User: Which surface of the target does this minibinder cover? The target is a DUF3617 family protein from unclassified Alphaproteobacteria, possibly just one domain of it.

Target: MRSFPLAIALAASLSGASFANAAQPAFVGTWGRDAAQCAVPQELQGAPMVFAKDRYDQHEAHCSFSKVSGKAPGWKISASCLVEGDRQAFDFRLSVHGEALTMTDEFGKQILKRCKSSAGN

Starting binder: MPFLSFSERGMSPEGRRRFRDMVRIAEKIRREGWRLDEEERRILESLSPIQFMLFMRILRARLAQ

Computed backbone of the complex, before any changes:
């Protein structure tokens, strides 16, 4: 009984490794301020930001996207986030140019660099 | 029934300390302006984008008082 085929076979839908223009928005991936942050495990505050098409995770901060509009190179996101145990609604924009992600909100913007691999150090 | 404050509900000990630091720093800014010591600057600089947005909302709420 080979009941394993879970998730793995489906990596094809997440095949952004080769090129990200197929099934996933370009903002999907792991992003950090620099290479050092990319290596920090999620158990630690300094961990990088992980974007999926419908969620964000970084250490103890977690968001679900209630609305994602736009298309490469820019998106508008409405998110419901748990941050420090408090639920907050945030709206922000993402844009991706090359290996840089710009995250813009009502307080300013931050520029992040794509991490080499979510599983890598 | 709930004995935890709303702002601290569901947090790890680290998360509770981080949130309390955000509130404390926001209140200091309200009272004295942006005169932060080195530890306070490190705390704010360590926040991720989402955590920083939360901090700025806390600060904005304090400044509206």
């Amino acid at each position: 009984m080979r009941s394993f085929p879970l998730a793995i076979a489906l990596a094809a839908s997440l095949s952004g490794a080769s090129f990200a223009n197929a099934a996933q928005p370009a903002f999907v991936g792991t992003w950090g301020r620099d290479a050092a942050q990319c290596a920090v495990p999620q158990e630690l505050q300094g961990a990088p930001m992980v974007f999926a098409k419908d969620r964000y995770d970084q250490h103890e901060a977690h968001c679900s996207f209630s609305k994602v509009s736009g298309k490469a190179p820019g998106w508008k996101i409405s998110a419901s986030c748990l941050v420090e145990g408090d639920r907050q609604a945030f709206d922000f924009r993402l844009s991706v140019h090359g290996e840089a992600l710009t995250m813009t909100d009502e307080f300013g913007k931050q520029i992040l660099k794509r991490c080499k691999s979510s599983a890598g150090n | 029934m709930p004995f935890l404050s709303f702002s601290e509900r569901g947090m790890s000990p680290e998360g509770r300390r981080r949130f309390r630091d955000m509130v404390r720093i926001a209140e200091k800014i309200r009272r004295e302006g942006w005169r932060l010591d080195e530890e306070e600057r490190r705390i704010l600089e360590s926040l991720s984008p989402i955590q920083f947005m939360l901090f700025m909302r806390i600060l904005r709420a304090r400044l509206a008082q």

Model: It covers a face of strands bordered by loops. The target's strands present hydrophobic side chains, including Y56, C63, C81, V83, F90 and M103, while its loops carry Q45, F107 and the acidic E60, E84 and E106. The binder's fourth helix lies across the strands, and its second helix sits by target E60 and E84. All structures and outcomes here come from a prediction model, and real binding may differ.

User: With the starting binder as the incumbent, what do F19M and R57L do?

Model: The calculation has no real preference, so the incumbent stays. In the fourth helix, R57 hydrogen-bonds to target Q88 and the A89 backbone and forms a salt bridge with E106. Leucine gives up those bonds but still lies against target Q88, F90 and F107, which may be enough. In the second helix, M19 only grazes target E84, where phenylalanine rested against it.

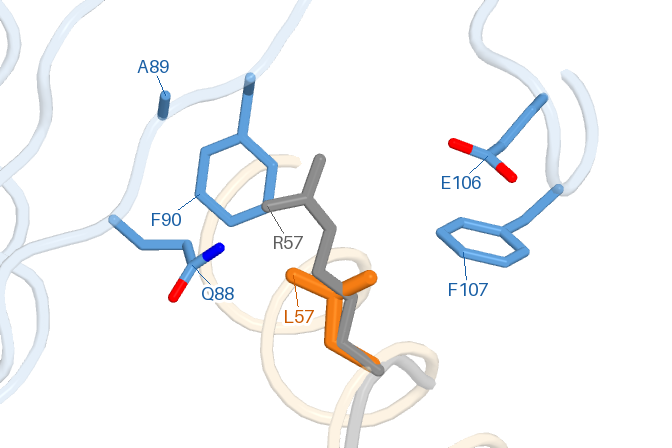
Binder R57L near target Q88, F90, E106 and F107, with the old side chain gray, the new one orange and target residues blue. Only one of the repeated predictions is pictured each time, with dashes for its possible hydrogen bonds; only those that persist from model to model count as bonds in the text.

User: What about S7E with L54F?

Model: That mutant ranks far worse, and the model cannot place it reliably. S7, in the first helix, has no lasting contact with the target, whereas L54 fits against target V83, E84 and Q88. A phenyl ring may be too bulky there, though neither mutation is tested alone.

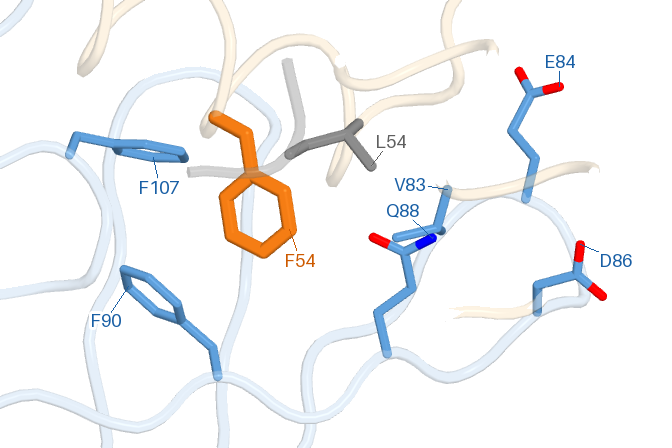
Binder L54F beside target V83, E84 and Q88.

User: How does M11S with R60T fare?

Model: The calculation disfavors it. Shortening loop residue M11 to serine loses its packing against target E84. In the fourth helix, threonine cannot reproduce R60's salt bridge to target E106 and hardly reaches F107. Binder R18 also loses its salt bridge to target E60. Any of these losses could contribute.

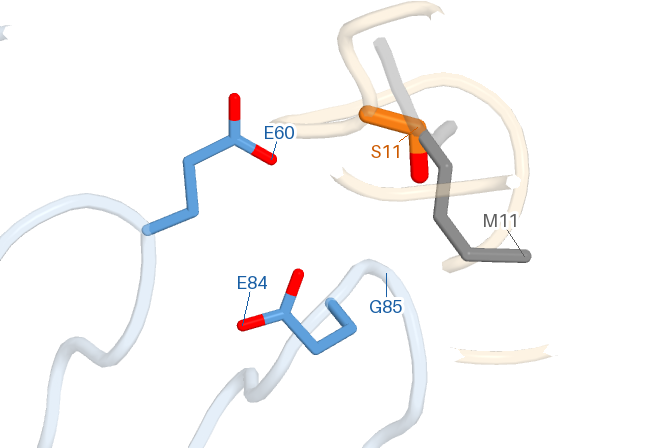
Binder M11S near target E60, E84 and G85.

User: And F19L with M53L?

Model: This pair ranks better and becomes the incumbent. L19 keeps phenylalanine's contact with target E84. L53, in the fourth helix, keeps methionine's contacts with target F90 and D105 and adds F107. A branched hydrophobic side chain plausibly fits well between those aromatic rings, but the gain belongs to the pair.

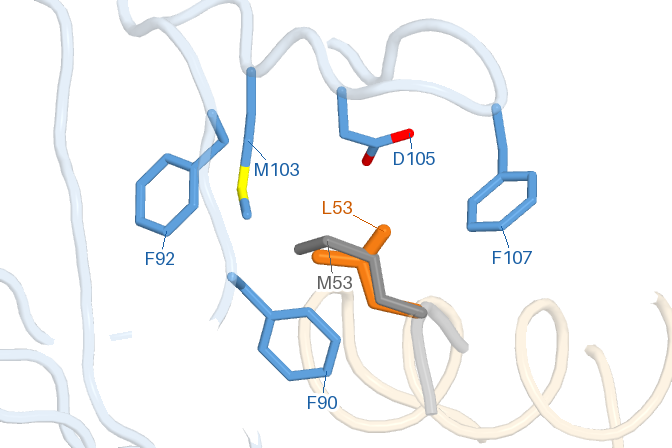
Binder M53L among target F90, D105 and F107.

User: Building on that, what happens with P49A and L53T?

Model: The mutant is strongly disfavored, with no dependable binding pose. In the incumbent, P49 sits at the start of the fourth helix against target M49, M103 and Q110. Both mutations shrink hydrophobic side chains, and threonine also brings a hydroxyl and a weaker helix preference to the site by target F90 and F107.

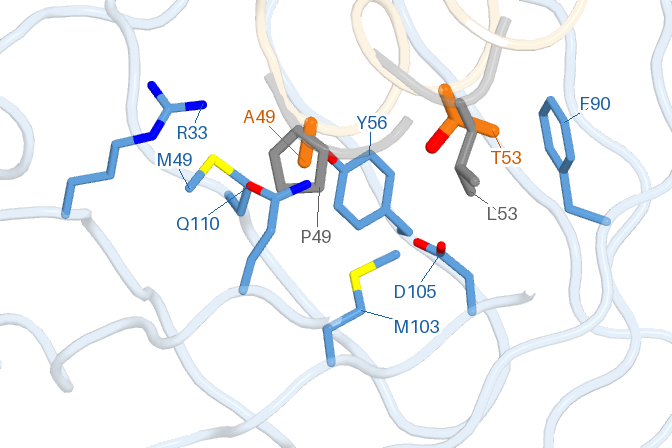
Binder P49A and L53T laid onto the incumbent's pose, near target M49, F90, M103 and D105.

User: What do I50E and R60E do?

Model: They rank far worse, leaving the binder's placement uncertain. I50 occupies a hydrophobic pocket lined by target Y56, C63, C81, V83, F90 and M103, where burying a carboxylate should be costly. R60E meanwhile puts a negative charge by its former salt-bridge partner, target E106. Either could account for the drop.

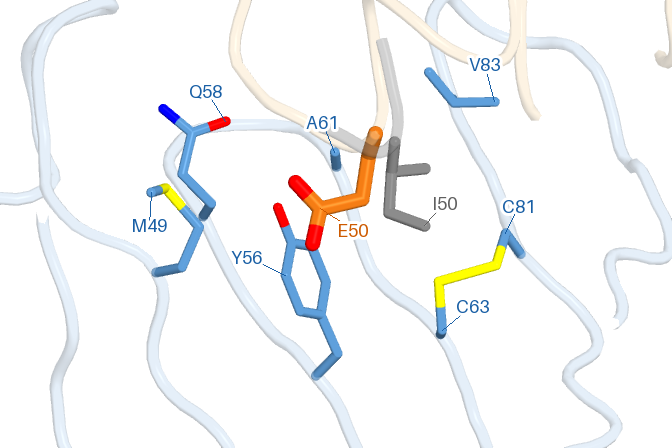
Binder I50E laid onto the incumbent's pose, near target Y56, C63, C81 and V83.

User: How about E8Q with R18T?

Model: The calculation disfavors this mutant by a wide margin. Binder position 8 has no persistent target contact with either residue. R18, however, reaches from the second helix to hydrogen-bond with target Q45 and form salt bridges with E60 and E84. Threonine merely touches E84, so losing arginine's reach and charge is the likelier cause.

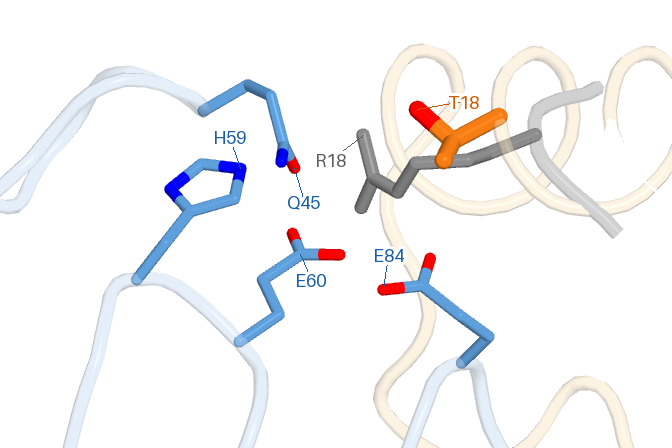
Binder R18T near target Q45, E60 and E84.

User: What comes of L47M and R60M?

Model: The ranking is essentially unchanged, and the incumbent stays. The binder's loop loses its backbone hydrogen bond from position 47 to target R33. M60 gives up the salt bridge to target E106 but still leans on F107, which threonine hardly reached. This suggests that length may matter more than positive charge at binder position 60.

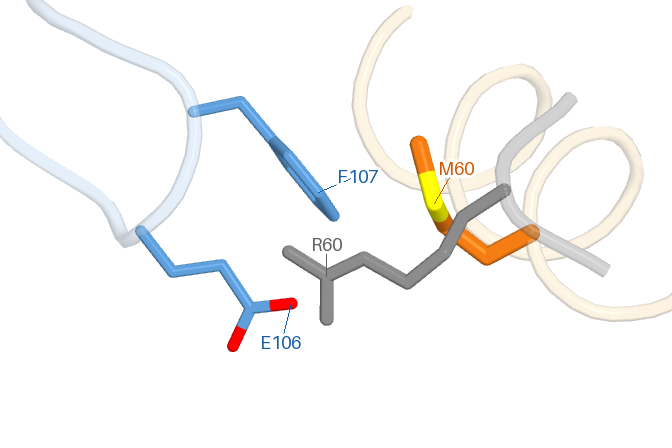
Binder R60M beside target E106 and F107.

User: And S46R with L47Y?

Model: The calculation favors this mutant, making it the incumbent. Binder position 46, in the third helix, keeps its backbone hydrogen bond to target Q45, and position 47 keeps its own to R33. Elsewhere, binder L19 drifts from target E84, Q51 loses its hydrogen bond to E84, and I50 loses contact with M103. These contacts do not explain the gain.

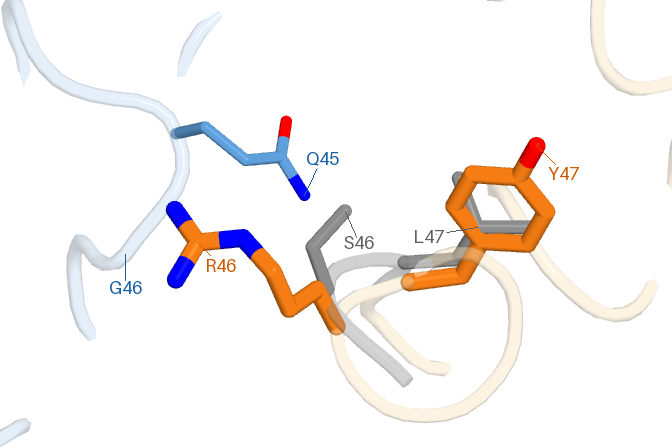
Binder S46R and L47Y near target Q45 and G46.

User: From there, what do L19H and E45K do?

Model: They rank much worse. H19 actually makes more contact than leucine, resting on target E84 and hydrogen-bonding to D86. E45, in the third helix, only brushes target R33, and lysine loses even that, perhaps through repulsion. Binder E14 also loses its hydrogen bond to target H59. The cause is unclear, but an added bond evidently need not improve a design.

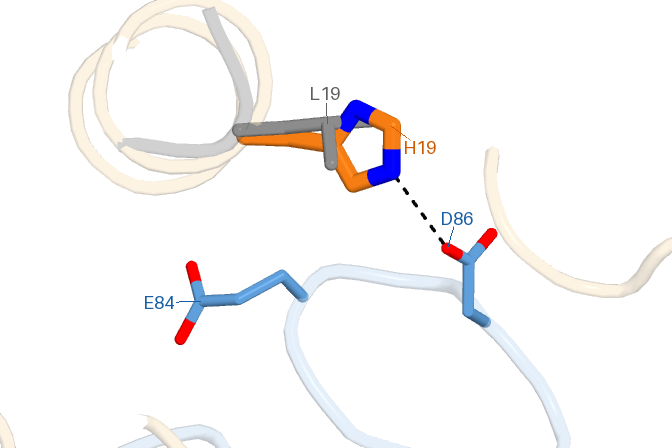
Binder L19H beside target E84 and D86.

User: What about L19M with L53P?

Model: This pair is heavily disfavored, and no reliable complex emerges. Methionine at binder position 19 appeared earlier without evident harm, so suspicion falls on proline. It lacks the backbone NH needed within a helix and probably distorts the stretch where L53 meets target F90, D105 and F107.

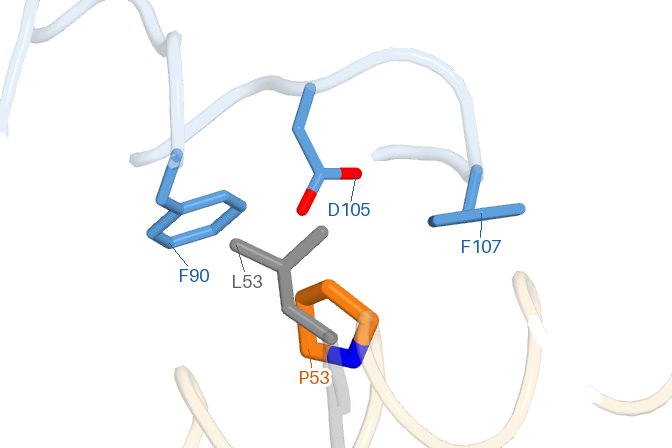
Binder L53P near target F90, D105 and F107.

User: How does P49A do alongside L53R?

Model: It ranks about level with the incumbent, which stays. A49 makes backbone hydrogen bonds to target Y56 and Q58. R53 retains leucine's contacts with target F90 and F107, presumably through its long carbon chain, and adds a salt bridge to D105, while binder R57 loses its bridge to target E106. Since alanine is tolerated here, threonine looks the likelier problem in the earlier P49A mutant, though the backgrounds differ.

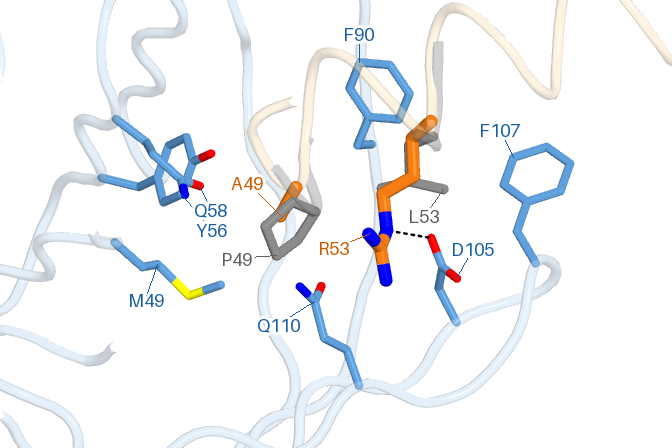
Binder P49A and L53R near target Y56, Q58, F90, D105 and F107.

User: What happens with I50F and M56L?

Model: The mutant ranks worse. F50 still occupies the pocket and reaches target F92 and M103, but loses isoleucine's contacts with A61 and V83. Further along the fourth helix, L56 touches target F107 as methionine did. The ring's shape may suit the pocket less well, although M56L could contribute.

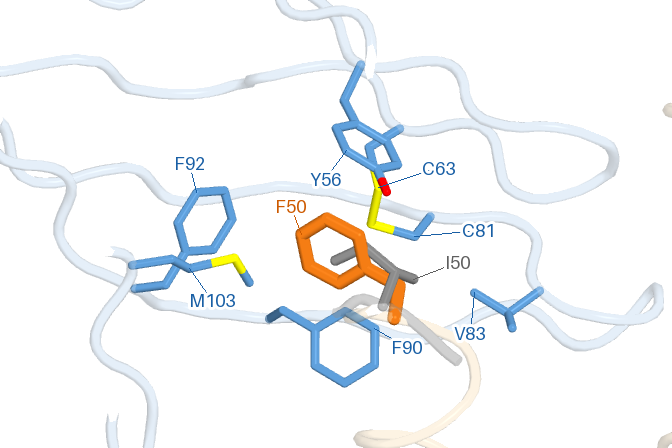
Binder I50F among target Y56, C63, C81, V83, F90 and F92.

User: And I50P with the same M56L?

Model: Here the ranking is far worse. P50 touches target Y56, A61 and F90 and makes a backbone hydrogen bond to Q88, but no longer reaches C63, C81 or V83. L56 again meets target F107. Because both mutants share M56L, the steeper fall points to proline, which probably leaves the pocket underfilled.

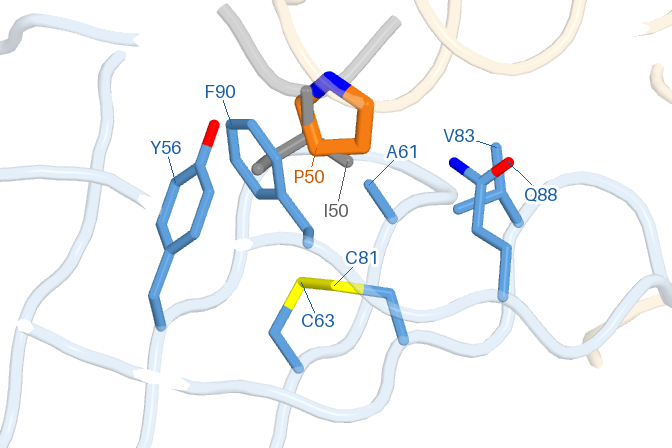
Binder I50P near target Y56, A61, C63, C81, V83 and F90.

User: What do L19E and R46F do?

Model: The calculation strongly disfavors them and finds no convincing pose. Glutamate at binder position 19 would sit near target E84 and D86, inviting repulsion. R46 bonds to target Q45 through its backbone, which phenylalanine could in principle do too, so the contacts offer no clear account of that mutation's part.

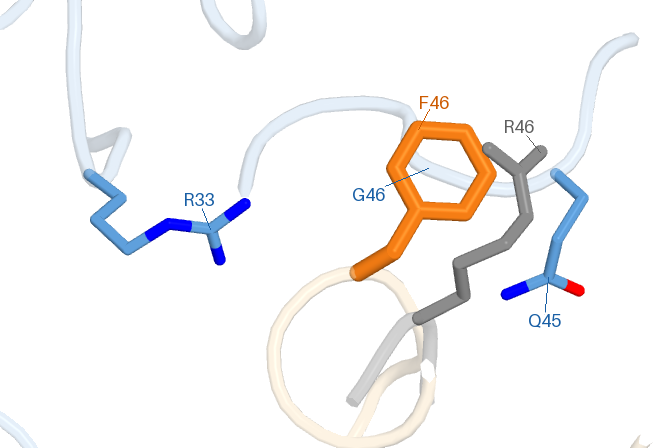
Binder R46F near target R33, Q45 and G46.

User: How about G15K with R57V?

Model: That mutant ranks far below the incumbent. K15, in the second helix, gains a salt bridge to target E60, but binder S12 and E14 lose their hydrogen bonds to target E60 and H59, perhaps because lysine crowds a spot that glycine left open. V57 touches target Q88 and F90 but loses arginine's polar bonds and its contact with F107. The tolerated leucine kept that contact, so valine may be too short.

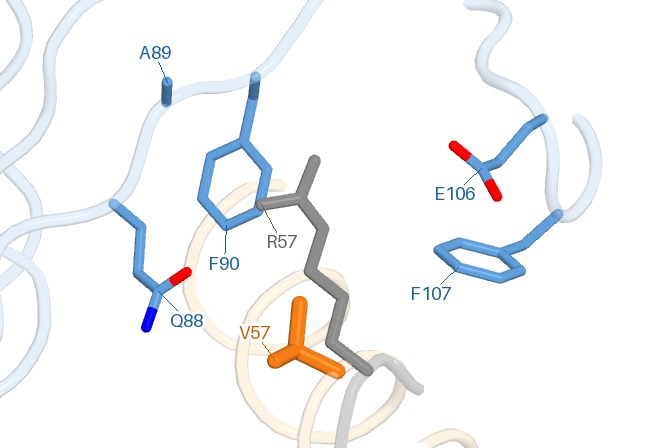
Binder R57V near target Q88, F90, E106 and F107.

User: Which design is best overall?

Model: The incumbent carrying F19L, S46R, L47Y and M53L. It ranks better than the start, and its predicted interface is confident.

Final binder: MPFLSFSERGMSPEGRRRLRDMVRIAEKIRREGWRLDEEERRILERYSPIQFLLFMRILRARLAQ

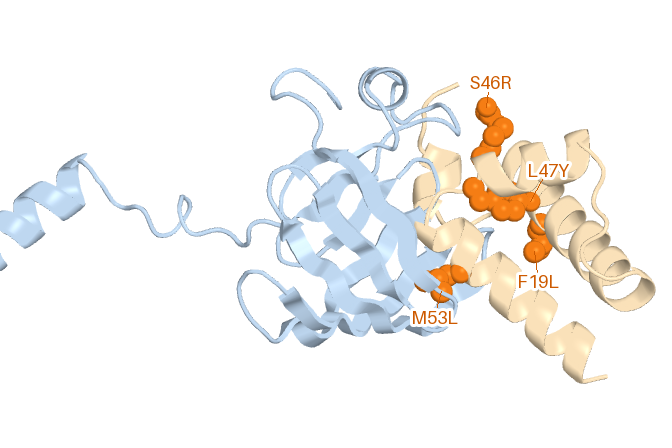
The final complex, with the target pale blue, the binder pale orange and the side chains that differ from the start as orange spheres.

User: So what does this target want from a binder?

Model: The predictions favor a helix that lays hydrophobic side chains across the strands, although paired mutations make individual assignments tentative. At binder position 50, isoleucine suits the pocket around target Y56, C81, V83 and F90 better than phenylalanine, proline or glutamate. Position 53 takes leucine against target F90 and F107, with arginine tolerated alongside A49, and position 54 takes leucine by target V83. Binder positions 57 and 60 appear to need side chains long enough to reach target F107, with salt bridges to E106 dispensable.

At the edge, the predictions favor keeping binder R18 by target Q45, E60 and E84, along with M11, G15 and a hydrophobic residue such as leucine at 19. They also favor the binder's R46 and Y47 together, for reasons the contacts leave open. What they suggest avoiding is charge in the hydrophobic pocket, acidic residues facing the acidic loops, proline at binder position 50 or 53, extra bulk at 54, and short replacements at 18, 53, 57 or 60.